Side-chain replacements in a minibinder against Mycobacterium tuberculosis MT0030

The binder covered a largely hydrophobic surface of the uncharacterized Mycobacterium tuberculosis protein MT0030, formed by two helices and the loop between them, with charged side chains along its edges.

Target sequence: MTDRIHVQPAHLRQAAAHHQQTADYLRTVPSSHDAIRESLDSLGPIFSELRDTGRELLELRKQCYQQQADNHADIAQNLRTSAAMWEQHERAASRSLGNIIDGSR

Starting binder, 65 residues: SDEEAKELGEAMKNVAKKMAKENGNDELVDLVDEKFEKEAKNSSPLDAAVVVLMTALEVMEELAQ

Co-folded model of the target and the binder:
Amino acid sequence: MTDRIHVQPAHLRQAAAHHQQTADYLRTVPSSHDAIRESLDSLGPIFSELRDTGRELLELRKQCYQQQADNHADIAQNLRTSAAMWEQHERAASRSLGNIIDGSR
Amino acid sequence: SDEEAKELGEAMKNVAKKMAKENGNDELVDLVDEKFEKEAKNSSPLDAAVVVLMTALEVMEELAQ
Repeated sequence: MTDRIHVQPAHLRQAAAHHQQTADYLRTVPSSHDAIRESLDSLGPIFSELRDTGRELLELRKQCYQQQADNHADIAQNLRTSAAMWEQHERAASRSLGNIIDGSR
Repeated sequence: SDEEAKELGEAMKNVAKKMAKENGNDELVDLVDEKFEKEAKNSSPLDAAVVVLMTALEVMEELAQ
């Protein structure tokens, strides 16, 4: 067994980029509510139940999409942090090898 | 929460059907059920509720000319 774990920081950074793109997209979804909210605001008083339920729906949906976006952004940041930690570990290993080589000269 | 989303999705569907019945639009009642079930299967109760809301508003706009 030559490798038990193979971590490529570039793969972690690619995954982070995908999660960030997903987060950015999800943040834009509630903007589709603007036209719906305008229509709701124009409803007469006999349609108050439809208007009130629709407003509550749009607010909850916005919050859900924002929470999902925040979750993806958090994953992206964790993956970037992990990539940096693996890069630092690899640099430290390279320095240790370089010291051994120089010391044996 | 998931439960809050399900409750609100059902409330939106029921309100849209109530509006349709009050306007004597039996076709819209069936359409609301169909669109809600299709979208809820493919995504979520909140997404299905938005499709139902948009359907009801579109019909109201047609009636208003």

Binder helix 1 ran along target E49, T53, L57 and L60. Binder helix 3 reached from target R61 and Y65 across I36 and L40 to the target's loop residues L43 and F47. All structures and binding effects described here came from computation, not from experiment. The starting design served as the first lead.

1. The first candidate combined V15L, D47I, M60F and E61N. Binder V15 had rested on target E49, L50 and T53, while binder D47 formed a salt bridge with target R61 and a hydrogen bond with Y65. Binder M60 lay against target L43 and F47, and binder E61 grazed target S39. Predicted binding was far weaker, and no reliable pose emerged. Isoleucine cannot make the aspartate's polar bonds, a plausible cause, although the other replacements may have contributed.

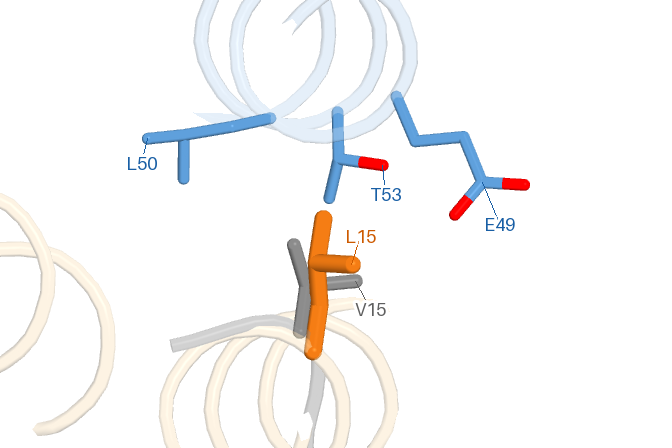
V15L beside target E49, L50 and T53, with the old side chain gray, the new one orange and target residues blue. Each close-up shows one of several predicted models, with close polar atoms joined by dashes; the discussion ignores those that don't recur across predictions.

2. L46M and A49F altered the start of binder helix 3. Both old residues had touched target L57, and the leucine also met target L60, R61 and C64. Computed binding went down sharply. The complex could not be modelled with confidence, but a phenyl ring may have been too bulky for the alanine's space.

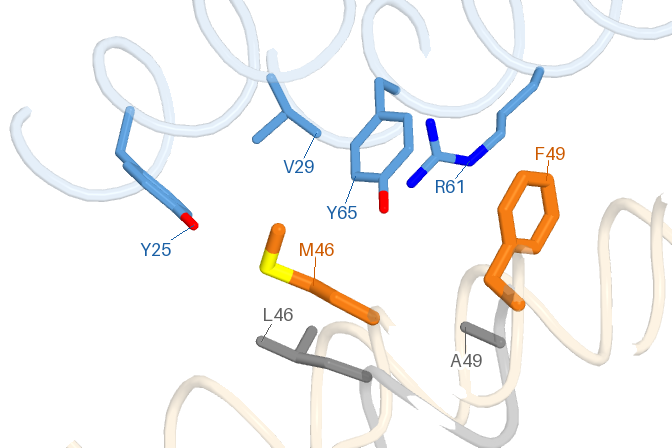
L46M and A49F, with the earlier binder superimposed on the candidate's pose and target Y25, V29, R61 and Y65 drawn.

3. This candidate carried L8Y, M12F, K13A and A64E. Binder L8 had contacted target E56, L57 and L60, and binder M12 target T53 and L57; the other two had no steady partner. Predicted binding was weaker. The tyrosine lost target E56, the phenylalanine added target G54, and binder V15 came away from target E49, L50 and T53. The two rings may have disturbed the seating of helix 1.

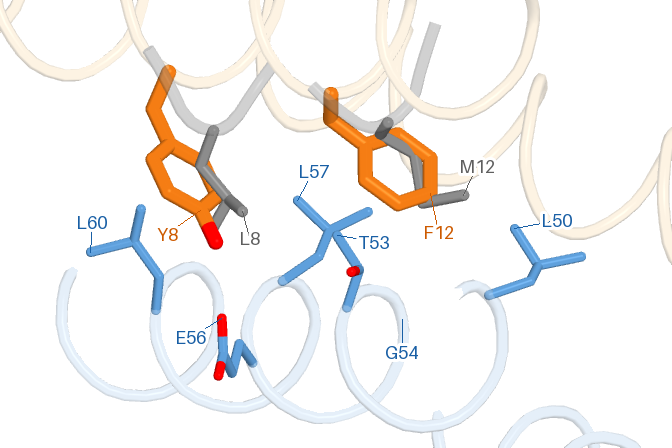
M12F and L8Y with target L50, T53, G54, E56, L57 and L60.

4. M12F was next combined with E22K, D47E and M54E. Binder M12 had lain on target T53 and L57, binder D47 bonded to target R61 and Y65, and binder M54 covered target I36; position 22 made no lasting contact. The result was a large fall in computed binding. Binder E47 kept both polar bonds and F12 reached further residues, but binder L46 and V50 lost target L57. Binder E54 placed a charge against hydrophobic target I36, a likely cost alongside any crowding from the ring.

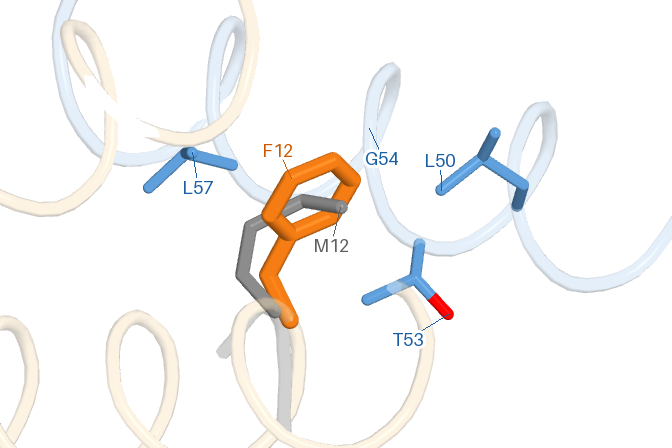
M12F among target L50, T53, G54 and L57.

5. The replacements were A5M, M12Q, A49L and L57W. Binder A5 had brushed target L60, binder M12 and A49 shared target L57, and the binder's own L57 sat against target S39, L40 and L43. Predicted binding was much weaker. With no trustworthy pose, the cause remained open; added bulk at three sites and a polar glutamine in a hydrophobic contact were both plausible.

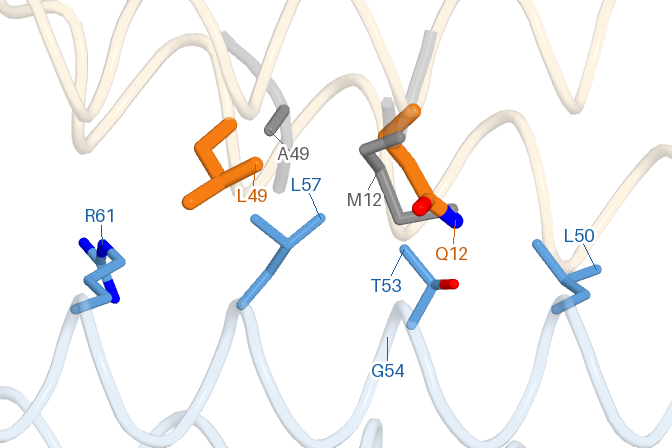
M12Q and A49L near target L50, T53, G54, L57 and R61.

6. M54S and A56F both fell in binder helix 3, where the methionine had covered target I36 and the alanine had no steady target contact. Computed binding went up, and this candidate became the current lead. Binder F56 settled against target F47 and L50, while binder S54 only skimmed target I36 and binder M60 lost target L43. Burying hydrophobic surface near the loop probably outweighed those losses, although neither replacement was tested alone.

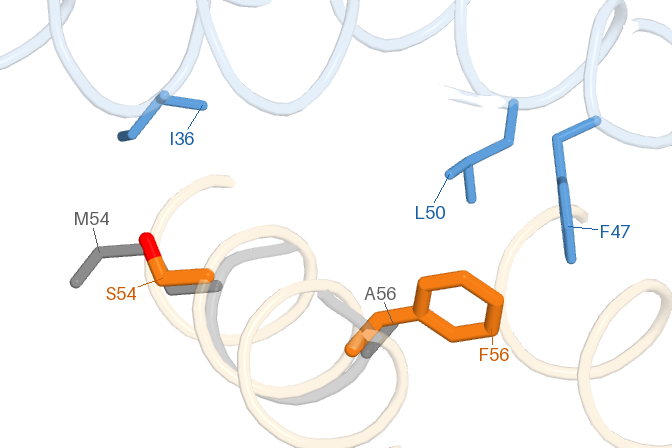
A56F and M54S with target I36, F47 and L50.

7. The current lead then received A11K, V15L, N23Q and D47E. Binder A11 had grazed target T53, binder V15 met target E49 and L50, binder N23 met target F47, and binder D47 held target R61 and Y65. Predicted binding was about the same, so the lead stood. Binder K11 and L15 both pressed on target T53, and binder E47 preserved the polar bonds. These additions may have been offset by a looser contact at position 23 and the loss of binder K18's salt bridge to target E49.

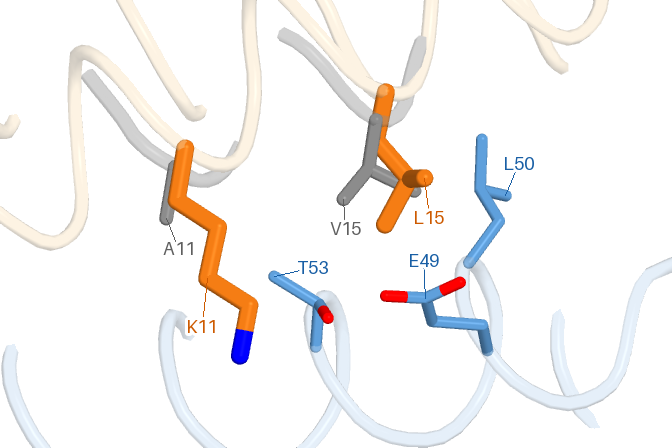
V15L and A11K beside target E49, L50 and T53.

8. A11K and D47E were joined by N42E, at a helix 2 position with no steady target contact. As before, the alanine had lightly touched target T53 and the aspartate bonded to target R61 and Y65. Computed binding held level. Binder K11 formed a salt bridge with target E56, but binder E4, L46 and V50 each lost some packing. An exposed ion pair competes with water, which may have limited its value.

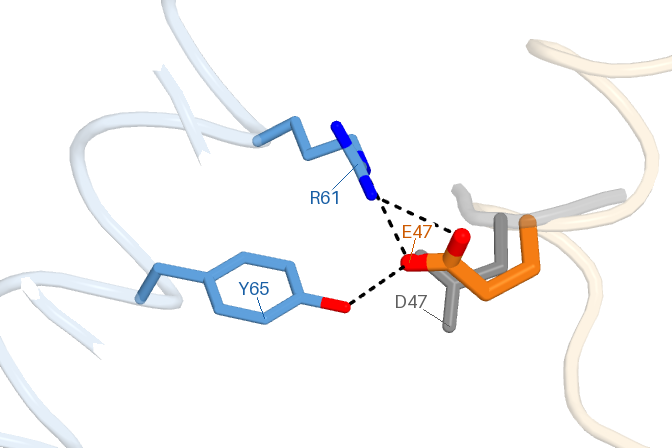
D47E with target R61 and Y65.

9. This candidate carried only N42E and D47E, replacing the noncontacting asparagine and the aspartate paired with target R61 and Y65. Again predicted binding was essentially unchanged, and the current lead was kept. Glutamate made the same polar bonds, while binder L46 and V50 gave up some packing. Either acid appeared to serve, and comparison with candidate 8 suggested that A11K added little.

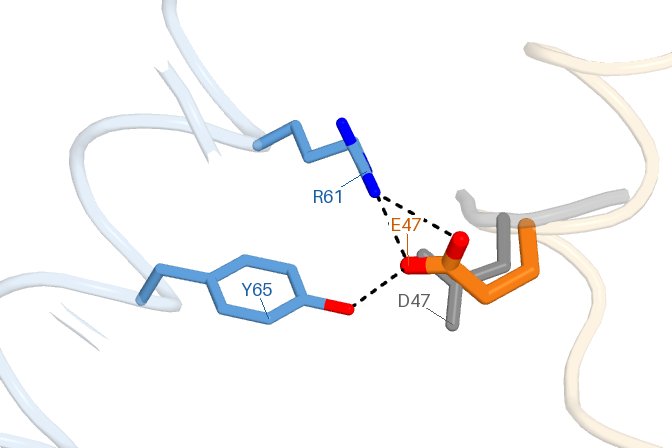
Target R61 and Y65 around the D47E replacement.

10. A5Q, D47E and V50F came together. Binder A5 had just reached target L60, binder D47 engaged target R61 and Y65, and binder V50 lay on target L57 and R61. Predicted binding was slightly stronger, and all three were carried into the current lead. Binder F50 spanned both target helices, touching H33, I36, L58 and R61, whereas binder Q5 merely brushed target L60 and C64. Since binder E47 kept the same bonds and had seemed neutral, the ring was the likeliest contributor.

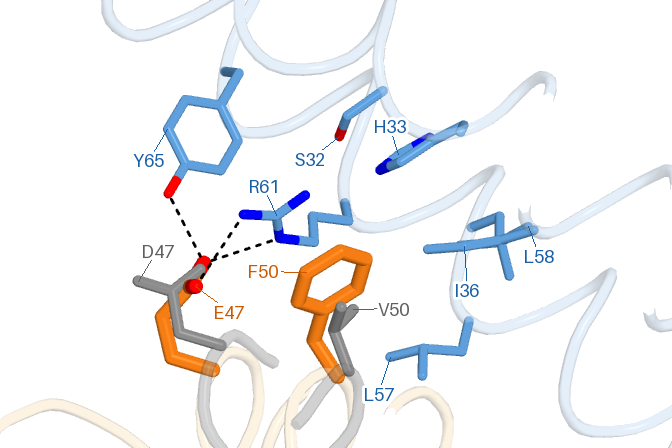
V50F and D47E with target H33, I36, L57, L58, R61 and Y65.

11. The next set was E4F, M19W and L57S. Binder E4 had leaned on target L60, binder M19 on target F47 and L50, and binder L57 on target S39, L40 and L43. Computed binding went down steeply, leaving no dependable pose to inspect. Serine would have removed hydrophobic packing and tryptophan might have crowded the loop, but these effects could not be separated.

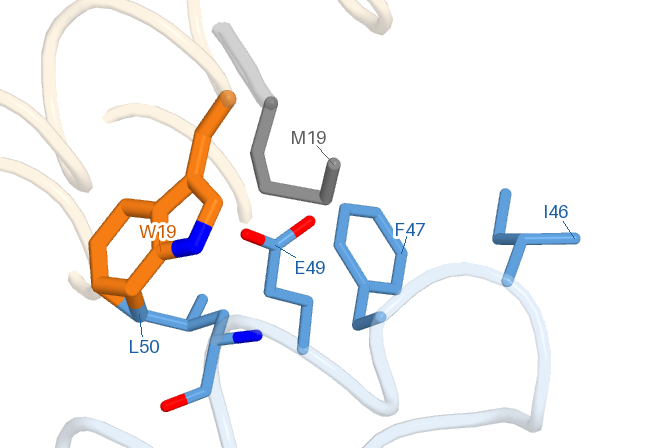
M19W near target I46, F47, E49 and L50.

12. This candidate combined A11K, E22L, V32I and A49G. Binder A11 had skimmed target T53 and binder A49 rested on target L57; positions 22 and 32 had no steady partners. No clear change in predicted binding followed, and none of the replacements was kept. Binder K11 paired with target E56, while binder G49 scarcely reached target L57 and binder M60 lost target F47. Small gains and losses may have cancelled.

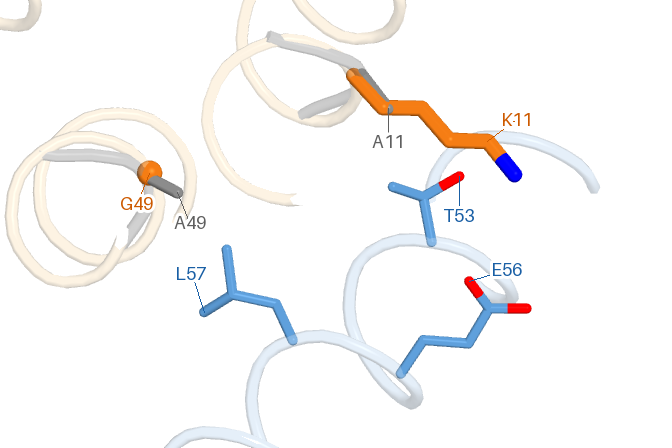
A11K and A49G beside target T53, E56 and L57.

13. E47D, F50V and F56A restored starting residues, and T55S changed a noncontacting position. Binder E47 had bonded to target R61 and Y65, binder F50 touched target H33, I36, L58 and R61, and binder F56 covered target F47 and L50. Predicted binding was far weaker than for the current lead. The aspartate kept the polar bonds, but the valine reached only target L57 and R61, and the alanine made no steady contact. This pointed to the two rings as important, without apportioning the effect between them.

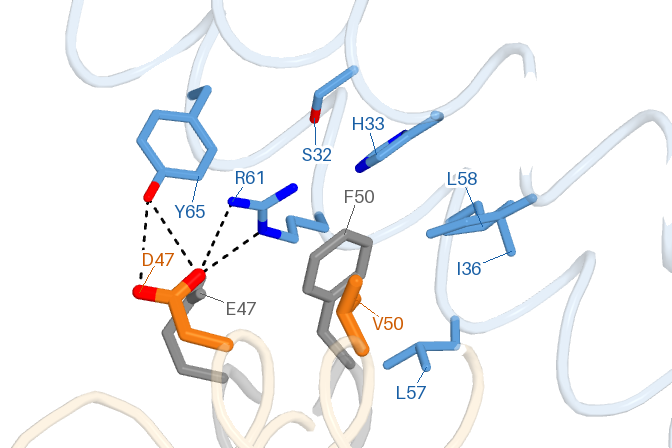
F50V and E47D with target H33, I36, L57, L58, R61 and Y65.

14. E47F, S54F and L57Y placed aromatic residues along helix 3. Binder E47 had held target R61 and Y65, binder S54 grazed target I36, and binder L57 contacted target S39, L40 and L43. Computed binding went down by a wide margin. The pose was too uncertain to explain this, though losing the salt bridge and overfilling the interface were reasonable suspects.

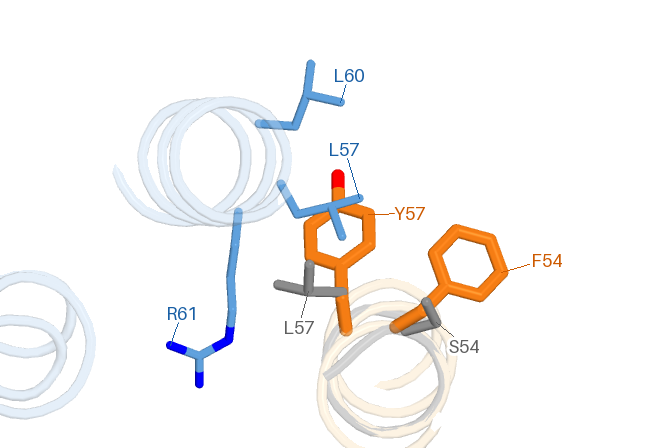
L57Y and S54F, with the earlier binder superimposed on the candidate's pose and target L57, L60 and R61 drawn.

15. A11K and A49G were paired with N23L and E61K. Binder A49 had rested on target L57, while binder A11, N23 and E61 lightly touched target T53, F47 and S39, respectively. Predicted binding was slightly stronger, making this the current lead. Binder L23 now lay against target F47 and binder K11 against target T53; binder G49 made only faint contact and K61 none that lasted. Because A11K and A49G had brought no net gain in candidate 12, hydrophobic cover from the leucine was a plausible explanation, although the charge reversal at position 61 could also have mattered.

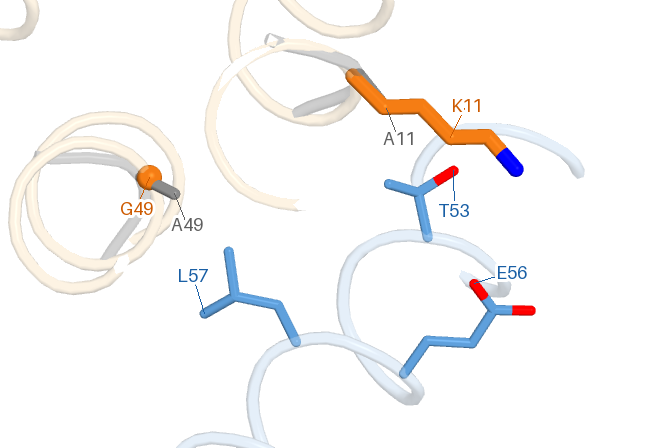
A11K and A49G with target T53, E56 and L57.

Candidate 15 was the best overall, with far stronger predicted binding than the start. It carried A5Q, A11K, N23L, D47E, A49G, V50F, M54S, A56F and E61K.

Final sequence: SDEEQKELGEKMKNVAKKMAKELGNDELVDLVDEKFEKEAKNSSPLEAGFVVLSTFLEVMKELAQ

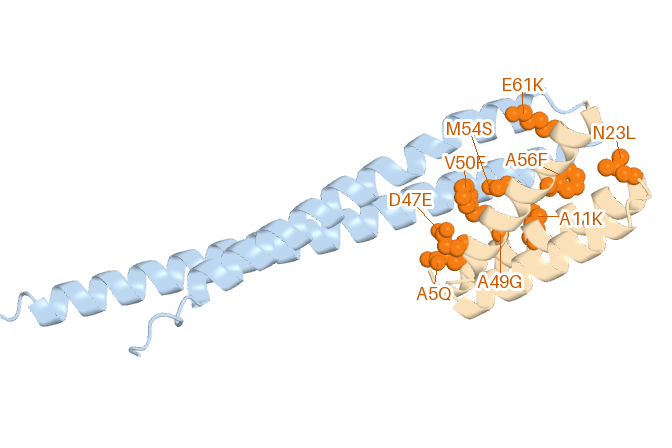
The final complex, with the target pale blue, the binder pale orange and side chains differing from the start as orange spheres.

The predictions favored a hydrophobic binder face with rings at particular sites: phenylalanine at position 50, spanning the target helices, and at 56, against target F47 and L50. Around them, aliphatic binder residues L8, M12 and L46 enclosed target L57, binder L53 and L57 covered target L40, and binder M19, L23 and M60 surrounded target F47. Either acid at binder position 47 suited target R61 and Y65, and small residues were accommodated at binder positions 49 and 54.

The predictions disfavored candidates with a nonpolar residue at binder position 47, a large one at 49, glutamate or phenylalanine at 54, or any tested replacement of binder M12 or L57. Those with rings at binder positions 4, 8, 19 or 60 also fared worse. Each of these replacements came with others, so the cautions apply most firmly to the combinations tried.